Substitutions in a minibinder against a bacterial HNH motif protein

The target is a bacterial HNH endonuclease signature motif containing protein.

Target sequence: MSDDRYVREVDDDALRREKVRARELRQTSWWRRRIAAGLCHYCRRVVGAKALTLDHVVPLVRGGRSIRANMVPACKDCNNKKHSLLAWEWQAYLDQLDRSVDS

Starting binder sequence: NIRSAIRRFAREVLRELLEDGDIKSEEEIEKIFLEILEEMGMTDEEEAKAIFEELMREMKAAQ

The predicted pose of the binder on its target:
Amino acid sequence: MSDDRYVREVDDDALRREKVRARELRQTSWWRRRIAAGLCHYCRRVVGAKALTLDHVVPLVRGGRSIRANMVPACKDCNNKKHSLLAWEWQAYLDQLDRSVDS
Amino acid sequence: NIRSAIRRFAREVLRELLEDGDIKSEEEIEKIFLEILEEMGMTDEEEAKAIFEELMREMKAAQ
Repeated sequence: MSDDRYVREVDDDALRREKVRARELRQTSWWRRRIAAGLCHYCRRVVGAKALTLDHVVPLVRGGRSIRANMVPACKDCNNKKHSLLAWEWQAYLDQLDRSVDS
Repeated sequence: NIRSAIRRFAREVLRELLEDGDIKSEEEIEKIFLEILEEMGMTDEEEAKAIFEELMREMKAAQ
């Protein structure tokens, strides 16, 4: 029987491994193609490839993984908003962006 | 609208998950898919599962 009476949300070794994986994926042709258009995933603005950051949709600290499905290019403005806004504020921002694109 | 944007993103997520050589289990694919959609605002688990099933069907039909 395992002696894991508490399940931690994120293990320190797992977090370190996921950061290494993200660094490795950032160096691949997949990521280079992903940022080539210079397009932010969230706001859809073209800011240039050098202005894009790699954002984990599900954050690593909440159990997200460094896999292609969870990694998107984000401009500094969207990255800052995601990290500084409350969850409901971030969702409202996403809703606002979605309406703007559909109109 | 929010559902159109989520569906477009969901299709890309599923494609990337299916193409990922390190993710072999359909159970794991669905779990990750649902987690990512929740982060993008899809908090209704039943709706997210329905989208997963619909997209899987679409990708099988496209072969």

All structures and outcomes here are computed predictions of the interface, untested by experiment.

(1) The first variant changes binder Met40 to Glu. This methionine, in helix 2, rests against target Tyr42 and Val57. The result is a large predicted loss, and the starting design remains the running best. The variant cannot be placed reliably on the target, probably because a charged carboxylate suits this largely nonpolar patch poorly.

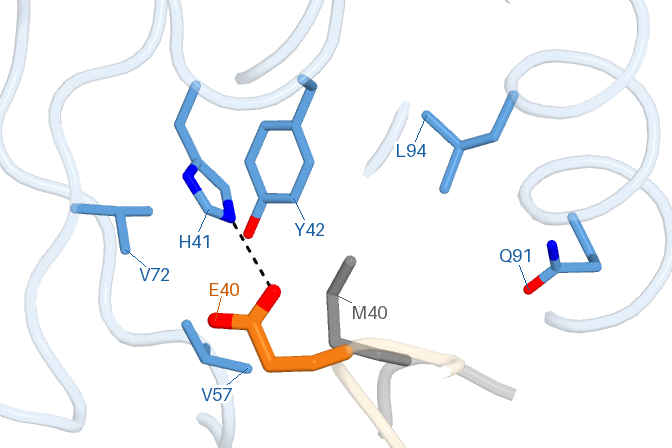
Binder Met40 to Glu, with the old side chain gray, the new one orange and target residues, including His41, Tyr42 and Val57, blue. In every panel, a dashed line is a polar contact in that particular model; a bond that most other predictions lack is treated as absent in the text.

(2) Changing Ile36 to Val shortens a helix 2 side chain that touches target Val57, Ala69 and Asn70. This variant is a much poorer predicted binder. No dependable bound arrangement emerges, which suggests that the extra carbon of isoleucine is needed to fill the space between these residues.

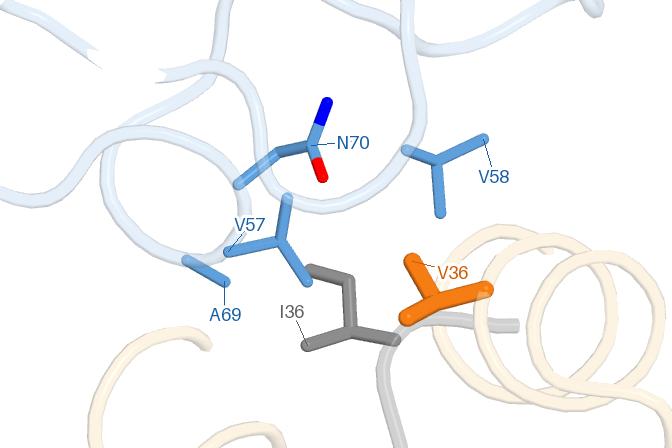
Binder Ile36 to Val, beside target Val57, Val58, Ala69 and Asn70.

(3) In the binder loop after helix 2, Gly41 to Leu replaces a residue that makes a backbone hydrogen bond to target Gln91. The substitution is predicted to be very harmful. The complex becomes uncertain; leucine may crowd the site or resist a backbone turn that glycine adopts easily.

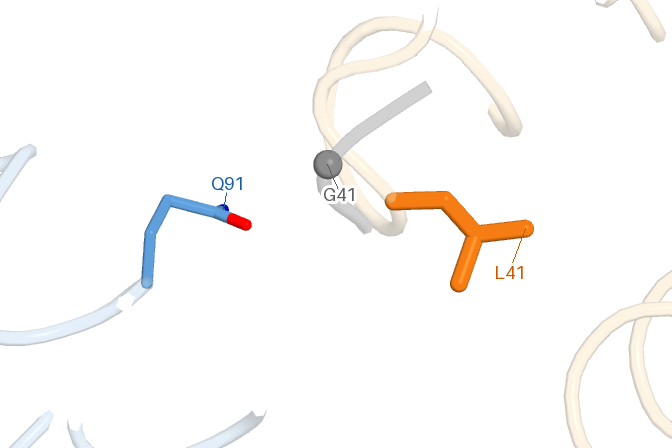
Binder Gly41 to Leu near target Gln91, with the variant overlaid on the earlier design.

(4) This variant combines Asn1 to Arg, Phe9 to Asn and Leu17 to Phe. The binder's terminal Asn1 makes a backbone hydrogen bond to target Asp102, while Phe9 and Leu17 in helix 1 touch target His41 and Ala69, respectively. A large predicted loss follows, with no well-defined complex. Losing the ring at position 9 or adding bulk at 17 could be responsible, but the effects cannot be separated.

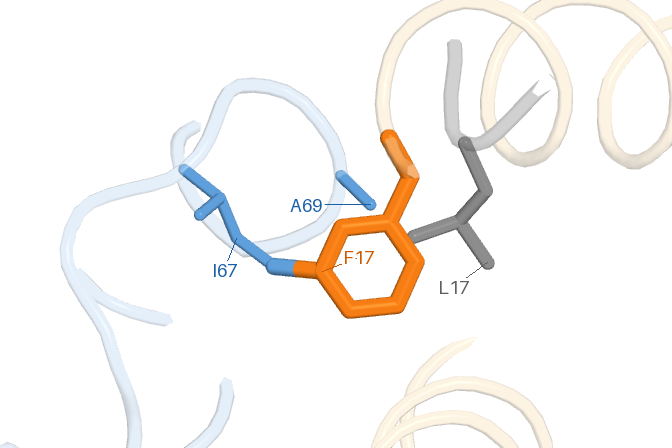
Binder Leu17 to Phe, beside target Ile67 and Ala69.

(5) Asn1 to Ser alters only the binder's first residue, whose backbone hydrogen-bonds to target Asp102. The variant is a better predicted binder and becomes the running best, carrying Ser1 forward. Serine makes the same bond, so the contacts do not explain the gain.

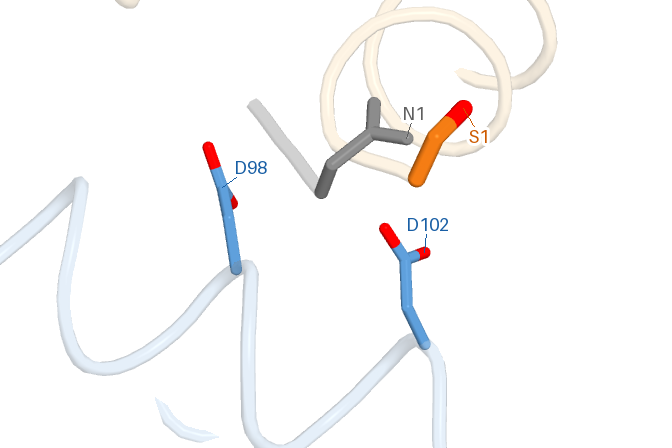
Binder Asn1 to Ser, near target Asp98 and Asp102.

(6) Met40 to Leu puts a different hydrophobic side chain at the helix 2 position that meets target Tyr42 and Val57. The predicted loss is large. Leucine still touches Val57 but no longer Tyr42. Nonpolar character alone seems insufficient: the longer, unbranched methionine probably reaches both residues more easily.

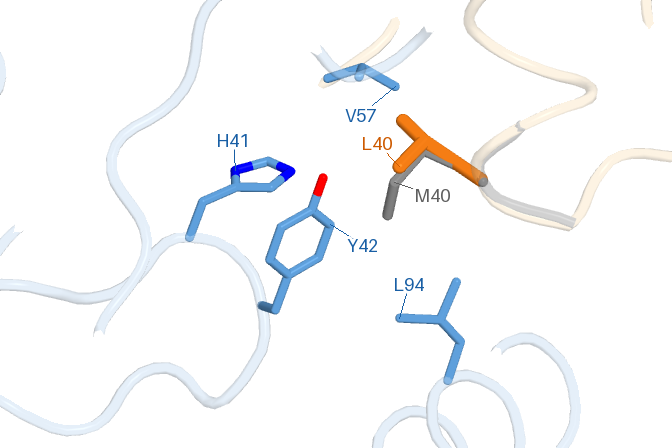
Binder Met40 to Leu, among target His41, Tyr42, Val57 and Leu94.

(7) Phe9 to Trp enlarges the helix 1 ring that lies against target His41. This is predicted to be harmful. Tryptophan keeps that contact, but binder Ile36 loses touch with target Val57, so the larger ring may disturb how helix 2 sits.

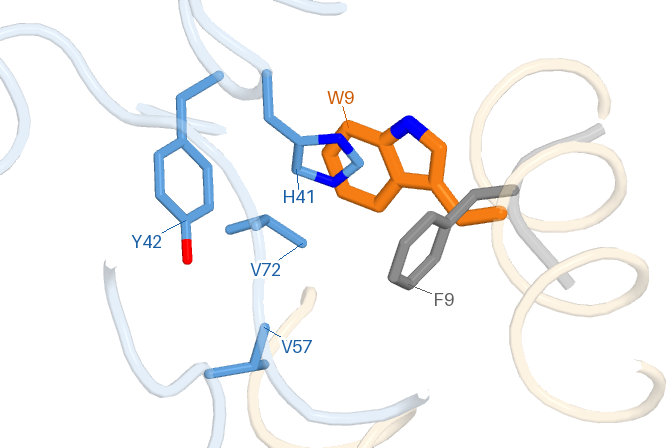
Binder Phe9 to Trp, among target His41, Tyr42, Val57 and Val72.

(8) Glu19 to Tyr replaces a helix 1 residue that makes a backbone hydrogen bond to target Arg68. The substitution is predicted to be harmless, but offers no gain and is not kept. Tyrosine only grazes Arg68, and binder Glu16 loses its hydrogen bond to target Trp30. Neither bond appears decisive in this design.

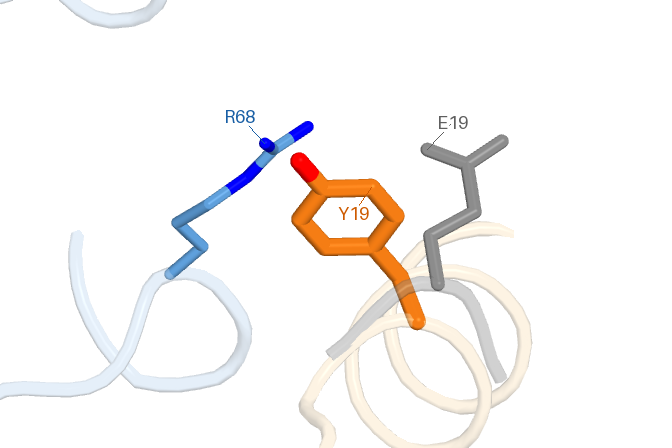
Binder Glu19 to Tyr, beside target Arg68.

(9) Ser1 to Tyr places an aromatic ring at the binder terminus, where serine makes a backbone hydrogen bond to target Asp102. The outcome is a large predicted loss. Tyrosine finds no lasting contact, and binder Ile32 comes away from target Ile67. Since serine and asparagine both fare better, this end may favor a small polar residue.

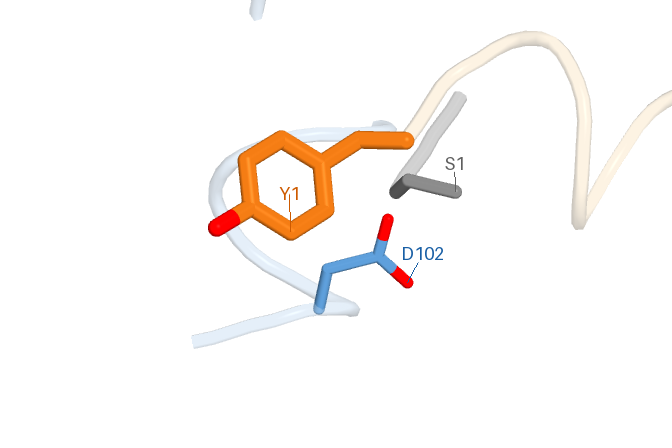
Binder Ser1 to Tyr, near target Asp102.

(10) At the start of helix 1, Ile2 to Arg replaces a residue that touches target Asp98 and makes a backbone hydrogen bond to Asp102. A predicted gain makes this the running best, with Ser1 and Arg2. Arginine lies along target Leu94 and Asp98 and hydrogen-bonds to Gln91, including its backbone. Its long stem and polar tip plausibly suit this target helix well enough to offset a lost salt bridge between binder Asp22 and target Arg21.

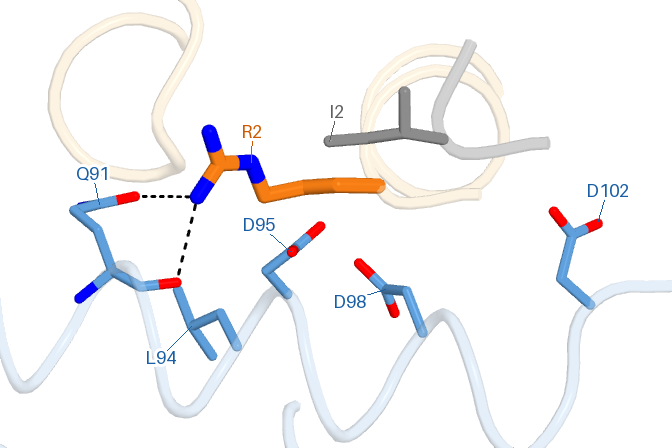
Binder Ile2 to Arg, alongside target Gln91, Leu94, Asp98 and Asp102.

(11) Met40 to Glu is now made in the Ser1 and Arg2 background, where methionine still meets target Tyr42 and Val57. It is predicted to be strongly harmful. Glutamate touches target Val57, hydrogen-bonds to His41 and forms a salt bridge with Arg99, but leaves Tyr42. Binder Arg2 also loses a hydrogen bond to target Gln91 and its contact with Asp98, and binder Phe9 parts from target Val72. The new polar interactions apparently cannot repay these losses.

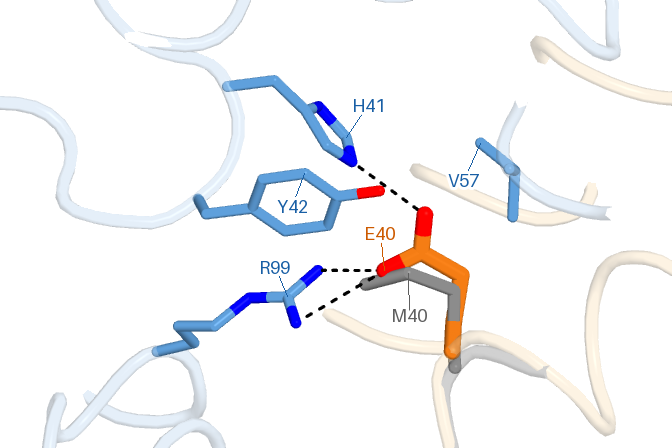
Binder Met40 to Glu, among target His41, Tyr42, Val57 and Arg99.

(12) Ala5 to Arg and Glu12 to Arg in helix 1 accompany Glu35 to Ala in helix 2. Beforehand, Ala5 just brushes target Asp98, Glu12 has no consistent partner, and Glu35 skims target Val58. Predicted binding is essentially unchanged, and the running best stands. Arg5 forms a salt bridge with target Asp98 and touches Val101, Arg12 lies against the like-charged target Arg34, and Ala35 stays peripheral. Binder Met40 gains contact with target His41, while Arg2 loses a hydrogen bond to target Gln91 and Phe9 leaves target Val72. Favorable and unfavorable changes may cancel.

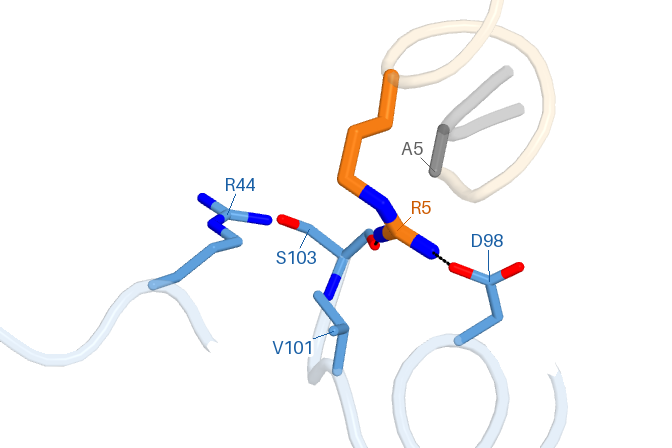
Binder Ala5 to Arg, near target Arg44, Asp98, Val101 and Ser103.

(13) Ser1 to Phe, Glu19 to Arg and Ile36 to Tyr are made together. In the running best, Ser1 bonds through its backbone to target Asp102, Glu19 lightly touches target Arg68, and Ile36 nestles among target Val57, Ala69 and Asn70. The variant is a far poorer predicted binder and has no reliable placement. Bulk at the terminus, repulsion from Arg68 and crowding at position 36 are all possible causes.

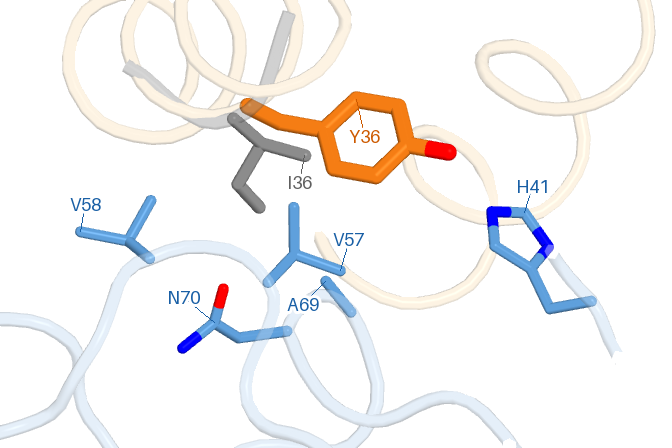
Binder Ile36 to Tyr, overlaid on the earlier design near target Val57, Ala69 and Asn70.

(14) Arg2 to Asn and Val13 to Pro in helix 1 are joined by Ile23 to Tyr in the following loop. Arg2 hydrogen-bonds to target Gln91 and lies along Leu94 and Asp98, whereas Val13 only grazes target Ala69, and Ile23 target Arg65 and Ile67. The combination is predicted to be helpful, and all three substitutions enter the running best. The new residues make only faint contacts: Asn2 with target Asp95, Pro13 with target His41 and Ala69, and Tyr23 with target Ile67. However, binder Ser4 and the Ala5 backbone now hydrogen-bond to target Asp98, and Ala5 meets target Asp95. Binder Phe9 gives up packing against target His41 and Val72, and binder Glu28 its salt bridge with target Arg65. Proline can bend a helix and may help reseat helix 1, but no single substitution can be credited.

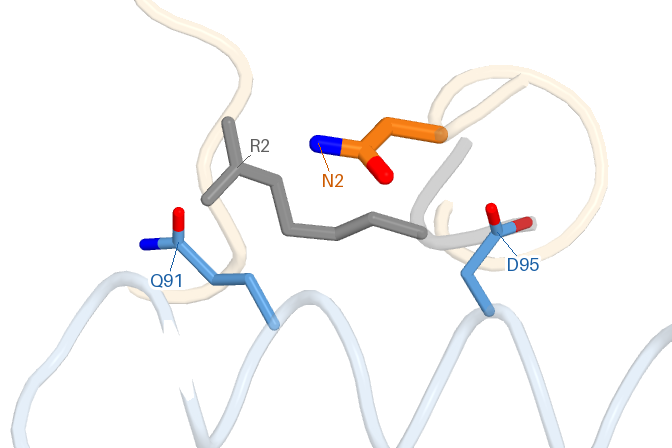
Binder Arg2 to Asn near target Gln91 and Asp95, with the two binders superposed.

(15) This variant carries Ala5 to Tyr and Leu17 to Arg in helix 1, with Ile32 to Ser in helix 2. Ala5 sits against target Asp95 and Asp98, making a backbone hydrogen bond to the latter; Leu17 touches target Ala69; and Ile32 brushes target Arg65 and Ile67. A large predicted loss results, leaving the bound arrangement uncertain. Tyrosine may not fit where alanine approaches so closely, and arginine may suit a nonpolar contact poorly, though neither is tested alone.

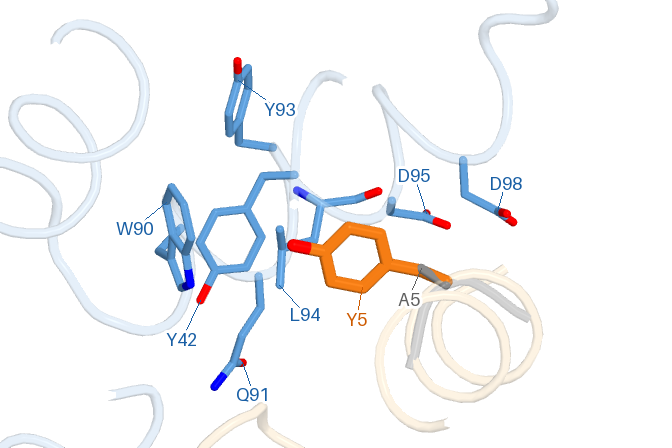
Binder Ala5 to Tyr, overlaid on the earlier design near target Leu94, Asp95 and Asp98.

(16) Ile32 to Gln alone changes the helix 2 residue in light contact with target Arg65 and Ile67. The variant is a poorer predicted binder and is not kept. Glutamine grazes only Ile67. So small a change in contacts explains little, although isoleucine may also support the binder's own fold.

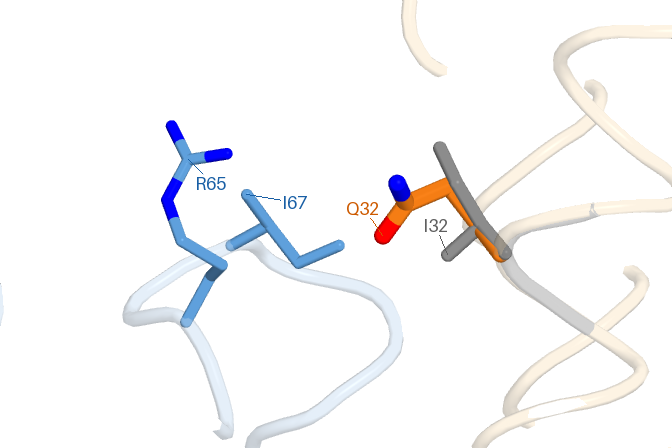
Binder Ile32 to Gln, beside target Arg65 and Ile67.

The best design overall is variant 14, a far better predicted binder than the start, with a confidently modelled interface. Its net substitutions are Asn1 to Ser, Ile2 to Asn, Val13 to Pro and Ile23 to Tyr.

Final binder sequence: SNRSAIRRFAREPLRELLEDGDYKSEEEIEKIFLEILEEMGMTDEEEAKAIFEELMREMKAAQ

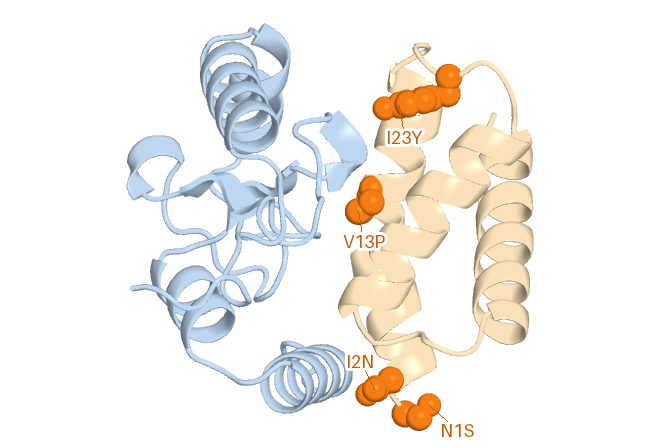
The final complex, with the target pale blue, the binder pale orange and side chains that differ from the start as orange spheres.

The predictions favor a binder whose first helix carries most of the interface. Binder Ser4, Ala5 and Arg8 gather around target Asp98, offering small side chains, hydrogen bonds and a positive charge. Phe9 lays its ring against target Tyr42, Leu94 and Leu97, and its backbone hydrogen-bonds to target His41. Farther along, the binder's acidic Glu16, Glu19 and Asp20 pair with target Arg68, and Glu16 also engages target Trp30 and Arg34. Nonpolar binder Leu17 and Ile36 cover target Ala69, while Glu39 in helix 2 rests on target Val58 and Pro59 and pairs with Arg62.

The predictions also favor keeping binder Ser1, Ile32, Ile36, Met40 and Gly41, although of these only Ile36 is a prominent contact in the final model. They disfavor tyrosine at position 1, tryptophan at 9, glutamine at 32, valine at 36, glutamate or leucine at 40, and leucine at 41. At the nonpolar contacts, precise shape appears to matter enough that even a conservative substitution can be costly, and an added salt bridge does not by itself ensure better predicted binding.